# Editing an antibody against a Beggiatoa Sel1 repeat protein

The target is a Sel1 repeat family protein from Beggiatoa: MMNLEKTDFSKTYWQAEQGNAEAQYQLGLMYSEGEATQQNFDRALFWLSKAARQGHPKAHYSLVLLRQIQRTQKRALQ

The starting antibody Fv, numbered sequentially along each chain, is: VH: QVHLQQSGAELMKPGASVKISCKATGYTFTDYLMEWVKQRPGHGLEWLGEIGFGEGLTHYNEKFKGKATFTTDTSSNTAYMQLSSLTSEDSAVYYCSRWEDGEYTDYWGQGTSVTVSS VL: DIVMTQATPSIPVTPGESVSISCRSNKSLQNSNGINHLYWFLQRPGQSPRLLIFRTSTRGSGVPDRFSGSGSGTAFTLRISRVEAADVGIYFCLQEYSNTLTFGAGTKLELK

A model of the two together, with the target as the first chain:
């Protein structure tokens, strides 16, 4: 019988859902980079947008960068 | 030029469901969240929640969970909101809106009036 | 939820006057970086709302400098100098500090 271990991702996710802006920013980075979770740019955009609305100092710049990365990847697949 | 065009006014009976649309032009639809806002006379403005990006990720105001459902069609750049189990308290003007804190500008649809009568 | 209060429902004004509109919250809107997430909207008669002031004091694009915002923590003010007829409408404050956005009830600016 395996014990389920809590991860830094699960804690960050819970804190982000509670409105913690730093956790929202970190969760956005985790999704954008595929750290501790599968890479997902839509979810990265979502959590970075929430952090930016709370005035997180890096979140808006990360949004702009991620939008550009996403467009570059779409062009490369064509 | 960003533009948000909402569907027309709706006259509905209690207990029915209604779906209103917000068609976006002039920007990359999947880059931004879309907000939904309710305005009743005498009750000001209420935020219903938001939807966005390619997957249509949502965040609802708890007060409106189960009442409002957001969807998108990214092929037509259109956001939708469905209101279920309509009552007279759902009679309002509903707005879609797009704005982002770092851009210092906002865009609003023209509003959709929903009237629920017995 | 954070409750936003605009204690004054209506303010009569003569063009050329200056006016202040107050907004209070039941919890501080100041984040750890000292930024207050309080916003001001205007809804003119028959129109959709539009944003005037971001983050307490930053004017939105195209908003004249006679609109200014101030405040911190739980108390905020929108000041309109040299009021014009086009400034009539309902002014709402909004908080974006929490994940659930809430508006004040609005303050209507009317010509005398």
């Amino acid at each position: 019988m395996m014990n389920l271990e809590k991860t830094d991702f699960s804690k960050t996710y819970w804190q982000a859902e509670q409105g913690n802006a730093e956790a929202q920013y970190q969760l956005g980075l985790m999704y954008s980079e595929g750290e501790a979770t599968q890479q997902n740019f839509d979810r990265a955009l979502f959590w970075l947008s929430k952090a930016a609305r709370q005035g997180h100092p890096k979140a808006h710049y990360s949004l702009v960068l991620l939008r550009q990365i996403q467009r570059t990847q779409k062009r490369a697949l064509q | 030029q960003v533009h948000l065009q909402q569907s027309g006014a709706e006259l509905m009976k209690p207990g029915a469901s209604v779906k209103i649309s917000c068609k976006a032009t002039g920007y990359t639809f999947t880059d931004y969240l879309m907000e939904w806002v309710k305005q009743r006379p005498g009750h000001g403005l209420e935020w219903l929640g938001e939807i966005g990006f390619g997957e249509g990720l949502t965040h609802y105001n708890e007060k409106f969970k189960g009442k409002a459902t957001f969807t998108t069609d990214t092929s037509s750049n259109t956001a939708y909101m469905q209101l279920s189990s309509l009552t007279s308290e759902d009679s309002a003007v509903y707005y879609c809106s797009r704005w982002e804190d770092g851009e210092y500008t906002d865009y609003w649809g023209q509003g959709t009036s929903v009237t629920v009568s017995s | 939820d954070i409750v936003m209060t605009q204690a004054t429902p209506s303010i009569p004004v003569t063009p050329g006057e200056s006016v202040s509109i107050s907004c209070r919250s039941n919890k501080s809107l100041q984040n750890s970086n000292g930024i207050n997430h309080l916003y001001w909207f205007l809804q003119r008669p028959g129109q959709s709302p539009r944003l005037l002031i971001f983050r307490t004091s930053t004017r939105g694009s195209g908003v004249p400098d006679r609109f200014s915002g101030s405040g911190s923590g739980t108390a905020f003010t929108l000041r309109i100098s040299r009021v014009e007829a086009a400034d009539v409408g309902i002014y709402f404050c909004l908080q974006e500090y929490s994940n659930t956005l809430t508006f004040g009830a609005g303050t209507k600016l009317e010509l005398k």

Every structure and binding change here is a computational prediction, unconfirmed by measurement.

## Mutant 1

Q: Is binding enhanced by heavy-chain Y32L and E100N together with light-chain N31S?

A: No, predicted binding is greatly diminished. In the parent, heavy-chain Tyr32 rests against target Arg67, while heavy-chain Glu100 forms a salt bridge with that arginine and contacts target His60. Light-chain Asn31 only grazes target Gln54. The mutant cannot be placed reliably on the target. Stripping an aromatic ring and a negative charge from around Arg67 may be costly, but no edit can be singled out.

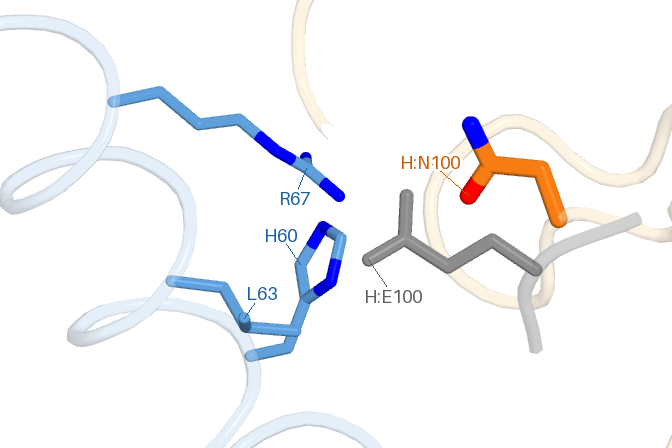
Heavy-chain E100N is overlaid on the parent's pose, with the old side chain gray, the new one orange, and target His60, Leu63 and Arg67 blue. The close-ups each come from a single predicted structure, whose polar contacts are dashed; some don't hold up in repeat predictions, and the text doesn't count them.

## Mutant 2

Q: Does heavy-chain L33F weaken the interaction with the target?

A: No, the modelled interaction tightens. Leu33, in CDR-H1, lies against target Phe46. Phe33 keeps that contact and extends to target Ser49 and Lys50, and heavy-chain His59 now meets Lys50 too. The broad ring probably covers this helix face more fully than leucine can. This mutant becomes the parent.

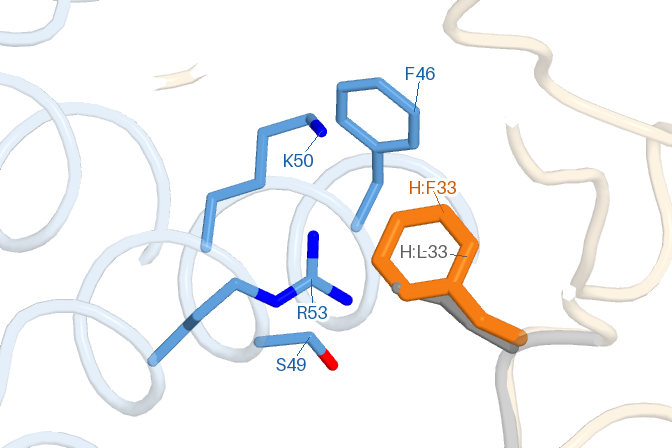
Heavy-chain L33F is shown with target Phe46, Ser49, Lys50 and Arg53.

## Mutant 3

Q: Would heavy-chain D31G hurt how the antibody sticks to the target?

A: Yes, it's predicted to hurt badly. Asp31, in CDR-H1, leans on target Arg67, makes a backbone hydrogen bond to it, and pairs its charge with target Arg71. Glycine has no side chain for that salt bridge and may also loosen the loop. No dependable bound arrangement emerges, and Asp31 stays.

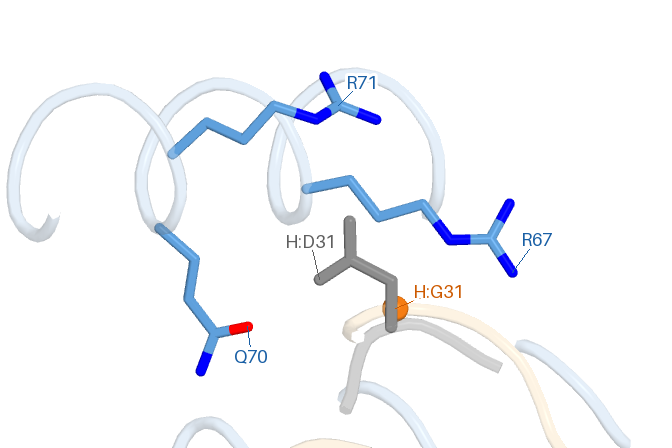
Heavy-chain D31G is shown with target Arg67, Gln70 and Arg71.

## Mutant 4

Q: Does heavy-chain L57Y undermine what the parent already does well?

A: Yes, it severely undermines predicted binding. Leu57, in CDR-H2, nestles against target Asp42, Arg43 and Phe46. The larger tyrosine may be hard to accommodate in this particular parent, but the mutant's position is too uncertain to show a cause.

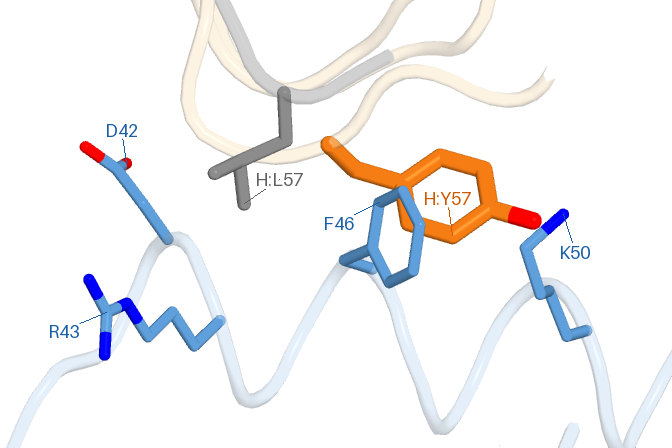
Heavy-chain L57Y is overlaid on the parent's pose beside target Asp42, Arg43, Phe46 and Lys50.

## Mutant 5

Q: It's a basic question, but what does heavy-chain E103D do to affinity?

A: It leaves predicted affinity about the same. Glu103, in CDR-H3, forms a salt bridge with target Arg67, whereas the shorter Asp103 merely brushes target His60. Heavy-chain His59 also leaves target Lys50, and light-chain His37 loses a hydrogen bond to the backbone of target Arg53. The bridge looks dispensable, perhaps because heavy-chain Glu100 also pairs with Arg67. The parent is retained.

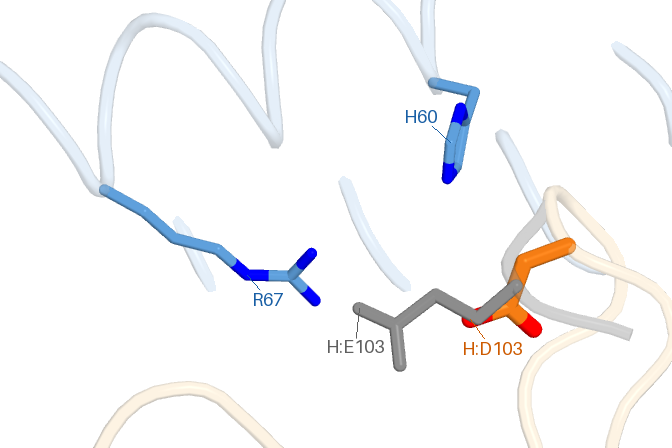
Heavy-chain E103D is shown with target His60 and Arg67.

## Mutant 6

Q: Is binding enhanced by heavy-chain E55D?

A: No, computed binding is sharply diminished. Glu55, in CDR-H2, hydrogen bonds to target Asn40 and forms a salt bridge with target Arg43. It also touches target Asp42 and makes a backbone hydrogen bond to it, despite their like charges. A shorter side chain might hold the charge more awkwardly near Asp42, though there is no trustworthy model of the mutant complex to check.

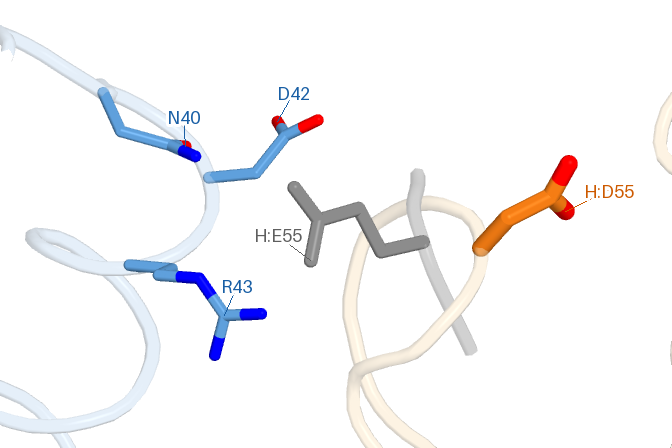
Heavy-chain E55D is shown with target Asn40, Asp42 and Arg43.

## Mutant 7

Q: Does heavy-chain G54S weaken the interaction?

A: Yes, the predicted interaction weakens greatly. Gly54, in CDR-H2, hydrogen bonds through its backbone to target Asp42, and with serine the antibody finds no convincing placement. Glycine allows tight turns and close approaches that other residues resist, which this loop may need.

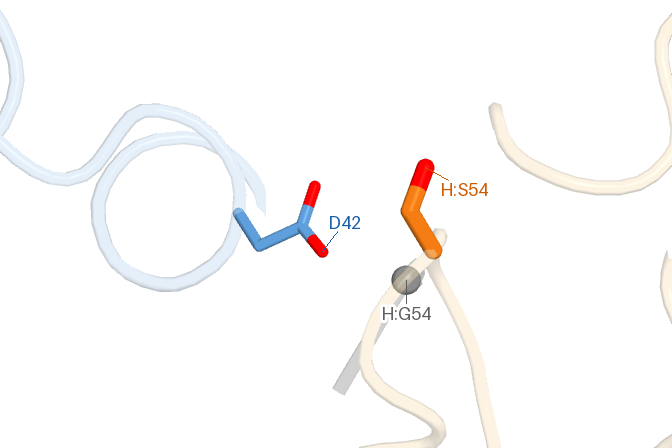
Heavy-chain G54S is shown with target Asp42.

## Mutant 8

Q: Would light-chain N33Y hurt the antibody's grip on the target?

A: No, it's actually predicted to help. Asn33, in CDR-L1, scarcely reaches target Pro57, while Tyr33 spreads over target Ala21, Gly55, His56 and Pro57. The ring seems to make good use of a largely uncovered loop surface. Light-chain Arg55 gains a hydrogen bond to the backbone of target Arg53, although heavy-chain His59 and Glu100 lose their packing against target Lys50 and His60, respectively. N33Y joins the parent.

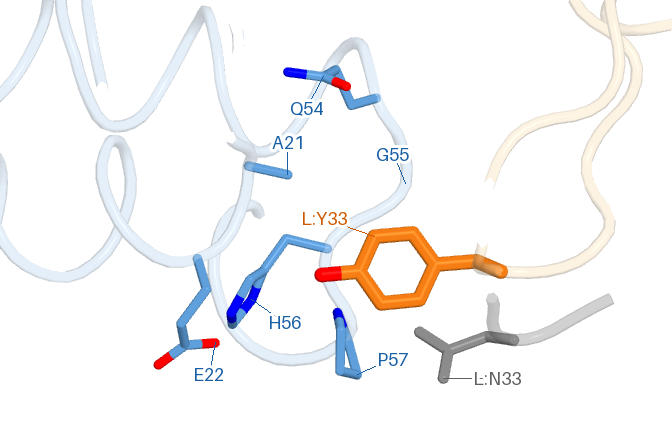
Light-chain N33Y is shown with target Ala21, Gly55, His56 and Pro57.

## Mutant 9

Q: Do heavy-chain Y32H, F33L and G102I undermine the parent's strengths?

A: Yes, predicted binding falls steeply. In the parent, Tyr32 contacts target Arg67, Phe33 covers target Phe46, Ser49 and Lys50, and Gly102 skims target His60. The mutant has no well-defined binding position. Reversing the helpful L33F edit plausibly contributes, but the effects cannot be separated here.

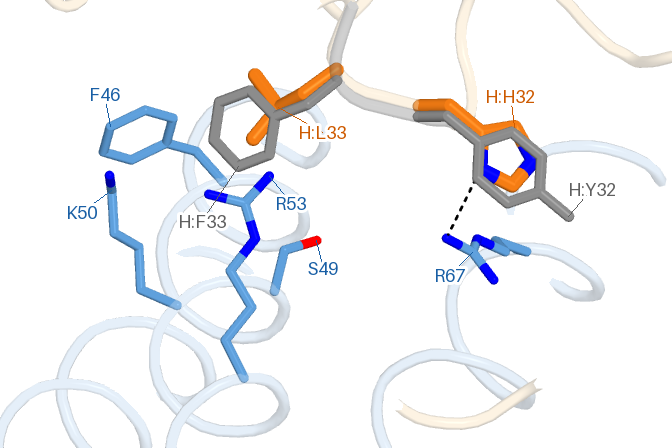
Heavy-chain F33L and Y32H are shown with target Phe46, Ser49, Lys50, Arg53 and Arg67.

## Mutant 10

Q: What do heavy-chain E55I and G102V, plus light-chain L101Y, do to affinity?

A: They raise predicted affinity. Heavy-chain Ile55 gives up glutamate's links to target Asn40 and Arg43, but keeps the packing and backbone hydrogen bond with target Asp42, now without a like charge. Heavy-chain Val102 settles against target His60, which glycine hardly reached.

In CDR-L3, Leu101 has no lasting target contact, whereas Tyr101 lies against target Arg53 and hydrogen bonds to it. Light-chain Glu96 loses its salt bridge to that arginine, while light-chain Asn99 gains a hydrogen bond to target Gln24 and contact with target Lys50. Less repulsion and fuller packing may both help, so the credit belongs to the set. All three edits are carried forward.

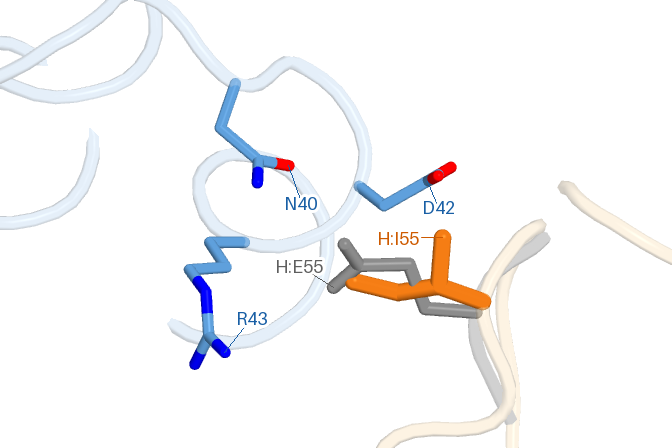
Heavy-chain E55I is shown with target Asn40, Asp42 and Arg43.

## Mutant 11

Q: Is binding enhanced by heavy-chain G52F?

A: No, it is predicted to diminish. Gly52, in CDR-H2, makes no consistent target contact, while Phe52 reaches target Leu45 and Phe46. Heavy-chain Tyr32 gains a hydrogen bond to target Arg71, and heavy-chain Ile55 meets target Arg43 and Phe46. However, heavy-chain Phe33 leaves target Ser49, heavy-chain Phe53 leaves target Asp42, and heavy-chain Glu50 loses its salt bridge to target Lys50. The added ring apparently displaces useful neighbours.

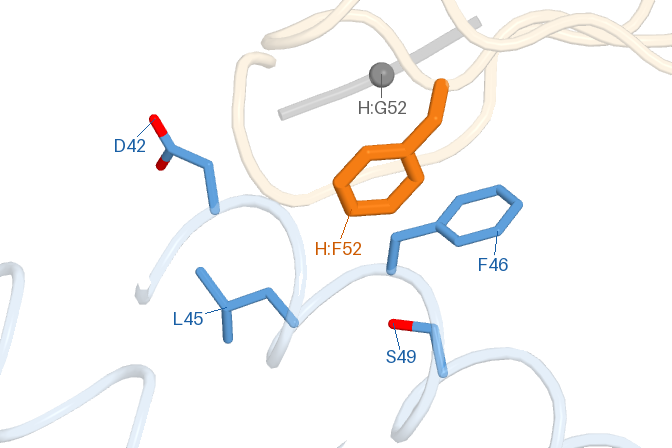
Heavy-chain G52F is shown with target Asp42, Leu45, Phe46 and Ser49.

## Mutant 12

Q: Does heavy-chain D31G weaken the interaction in the current parent?

A: Yes, the modelled interaction is far weaker. Gly31 keeps the backbone hydrogen bond to target Arg67, but loses the packing there and the salt bridge to target Arg71. Heavy-chain Phe53 also lifts off target Asp42, Leu45 and Phe46. New contacts from heavy-chain Ile55 to target Phe46 and heavy-chain Val102 to target Leu63 do not compensate. Asp31 may therefore help seat the neighbouring loop as well as its own.

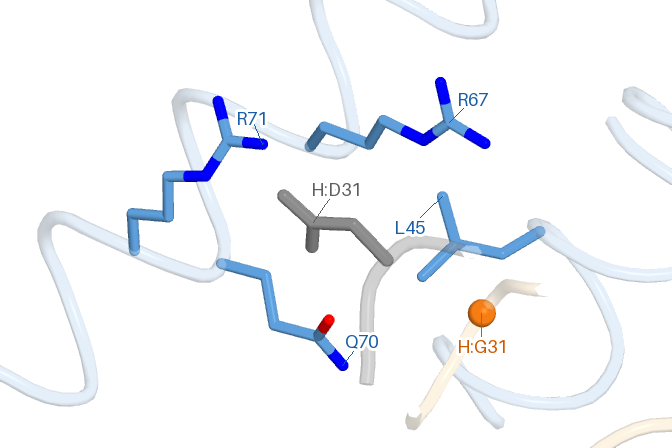
Heavy-chain D31G is shown with target Leu45, Arg67, Gln70 and Arg71.

## Mutant 13

Q: Would heavy-chain E100N alone hurt how the antibody sticks?

A: Yes, it's expected to hurt. Glu100, in CDR-H3, forms a salt bridge with target Arg67, while the shorter, neutral Asn100 has no stable target partner. Heavy-chain Leu57 also slips off target Asp42, and light-chain Asn99 stops packing against target Lys50. This position seems to need glutamate's charge, reach or both, which may partly explain mutant 1.

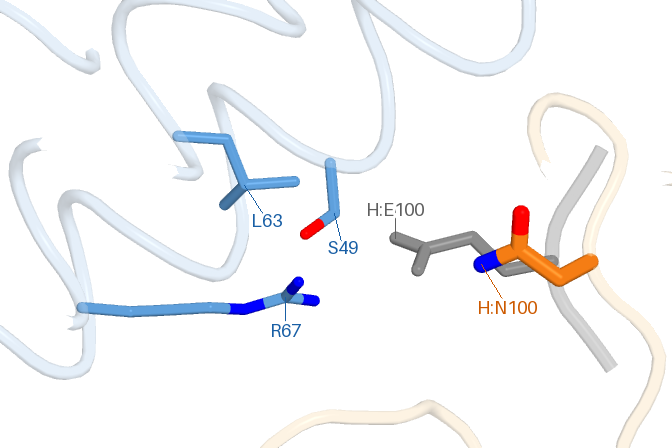
Heavy-chain E100N is shown with target Ser49, Leu63 and Arg67.

## Mutant 14

Q: Do heavy-chain D31G and W99N, with light-chain T56A, undermine the parent?

A: Yes, predicted binding suffers heavily. Heavy-chain position 99 and light-chain position 56 lack persistent target contacts before and after. Gly31 again loses the bridge to target Arg71, keeping only its backbone hydrogen bond to target Arg67.

The antibody shifts: heavy-chain Asp101 pairs with Arg67, and heavy-chain Ile55 and Val102 reach target Phe46 and Val64, respectively, but heavy-chain Phe53 leaves target Asp42, Leu45 and Phe46. Given mutant 12, D31G could account for much of the damage, though the other edits may act indirectly.

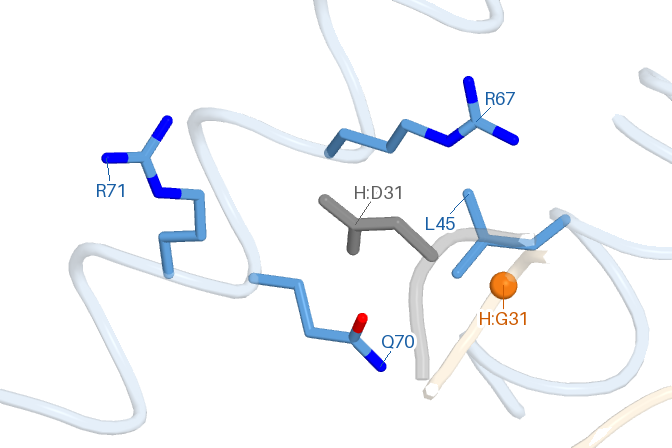
Heavy-chain D31G is shown near target Leu45, Arg67, Gln70 and Arg71.

## Mutant 15

Q: Put simply, what do heavy-chain D31F, E50Y and I55T do to affinity?

A: They greatly reduce predicted affinity. Phe31 contacts target Leu45, Arg67, Gln70 and Arg71 and keeps the backbone hydrogen bond, but cannot form aspartate's salt bridge. Tyr50 trades salt bridges with target Lys50 and Arg53 for a hydrogen bond to Lys50 and contact with target Phe46. Thr55 touches target Asp42 and Arg43 but loses the backbone hydrogen bond to Asp42. Heavy-chain Phe53 again leaves its patch. Extra packing seems a poor substitute for charge pairing, although no edit is isolated.

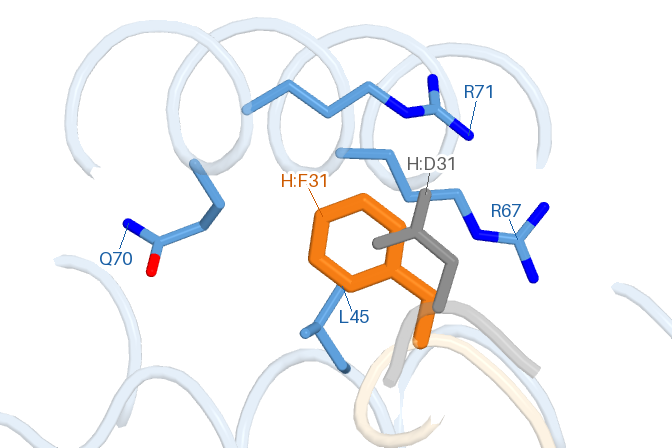
Heavy-chain D31F is shown with target Leu45, Arg67, Gln70 and Arg71.

## Mutant 16

Q: Is binding enhanced by heavy-chain L57Y in the current parent?

A: No, predicted binding is essentially unaltered. Leu57 touches target Asp42, Arg43 and Phe46, while Tyr57 keeps only Phe46. Heavy-chain Asp31, Phe53 and Ile55 gain contacts with target Leu45, Ser49 and Arg43, respectively. Meanwhile, Asp31 lets go of target Arg67, and heavy-chain Glu50 loses its bridge to target Lys50. Edits adopted since mutant 4 apparently make tyrosine tolerable, though the contacts do not reveal how. Leu57 stays.

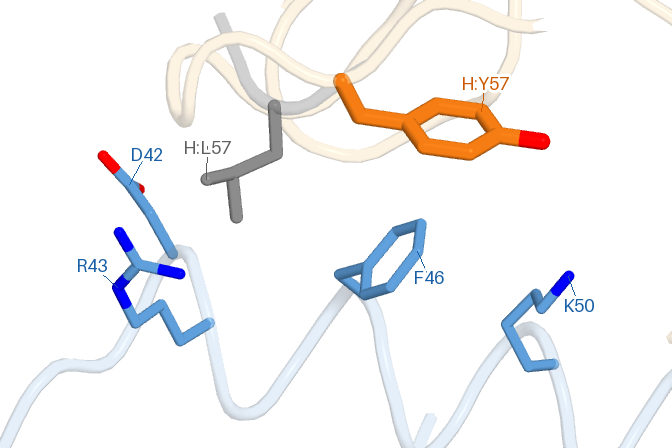
Heavy-chain L57Y is shown with target Asp42, Arg43, Phe46 and Lys50.

## The final design and what the target wants

The best design is mutant 10, which carries heavy-chain L33F, E55I and G102V with light-chain N33Y and L101Y. Its interface is confidently modelled, and its predicted binding is far better than the starting antibody's.

Its sequence is: VH: QVHLQQSGAELMKPGASVKISCKATGYTFTDYFMEWVKQRPGHGLEWLGEIGFGIGLTHYNEKFKGKATFTTDTSSNTAYMQLSSLTSEDSAVYYCSRWEDVEYTDYWGQGTSVTVSS VL: DIVMTQATPSIPVTPGESVSISCRSNKSLQNSYGINHLYWFLQRPGQSPRLLIFRTSTRGSGVPDRFSGSGSGTAFTLRISRVEAADVGIYFCLQEYSNTYTFGAGTKLELK

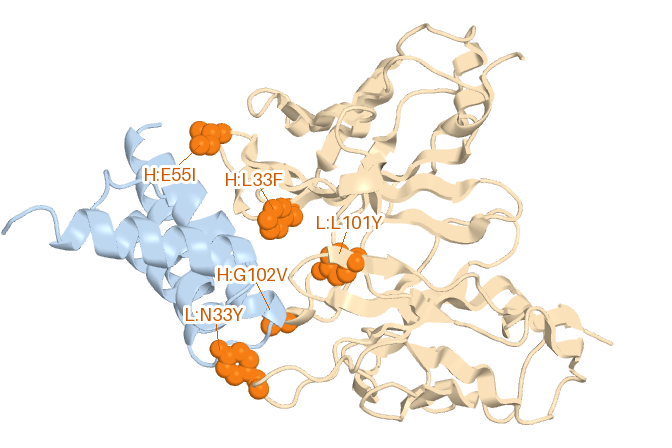
The final complex shows the target in pale blue, the antibody in pale orange, and side chains that differ from the start as orange spheres.

The predictions favor acidic side chains facing the target's basic helical surfaces: heavy-chain Asp31 for target Arg71, heavy-chain Glu100 for target Arg67, and probably heavy-chain Glu50 for target Lys50 and Arg53. The bridge from heavy-chain Glu103 appears less important.

They also favor aromatic rings where there is surface to cover, with heavy-chain Phe33 along target Phe46 to Arg53 and light-chain Tyr33 over target Gly55 to Pro57. Heavy-chain Phe53 seems best kept against target Asp42, Leu45 and Phe46. Hydrophobic heavy-chain Ile55 and Val102, beside target Asp42 and His60, and light-chain Tyr101, at target Arg53, are supported only as a group.

On the heavy chain, the predictions argue against removing the charge at 31 or 100, placing aspartate at 55, or enlarging Gly52 or Gly54, and tyrosine at 57 is neutral at best. Added bulk looks most useful where it reaches open target surface without unseating these anchors.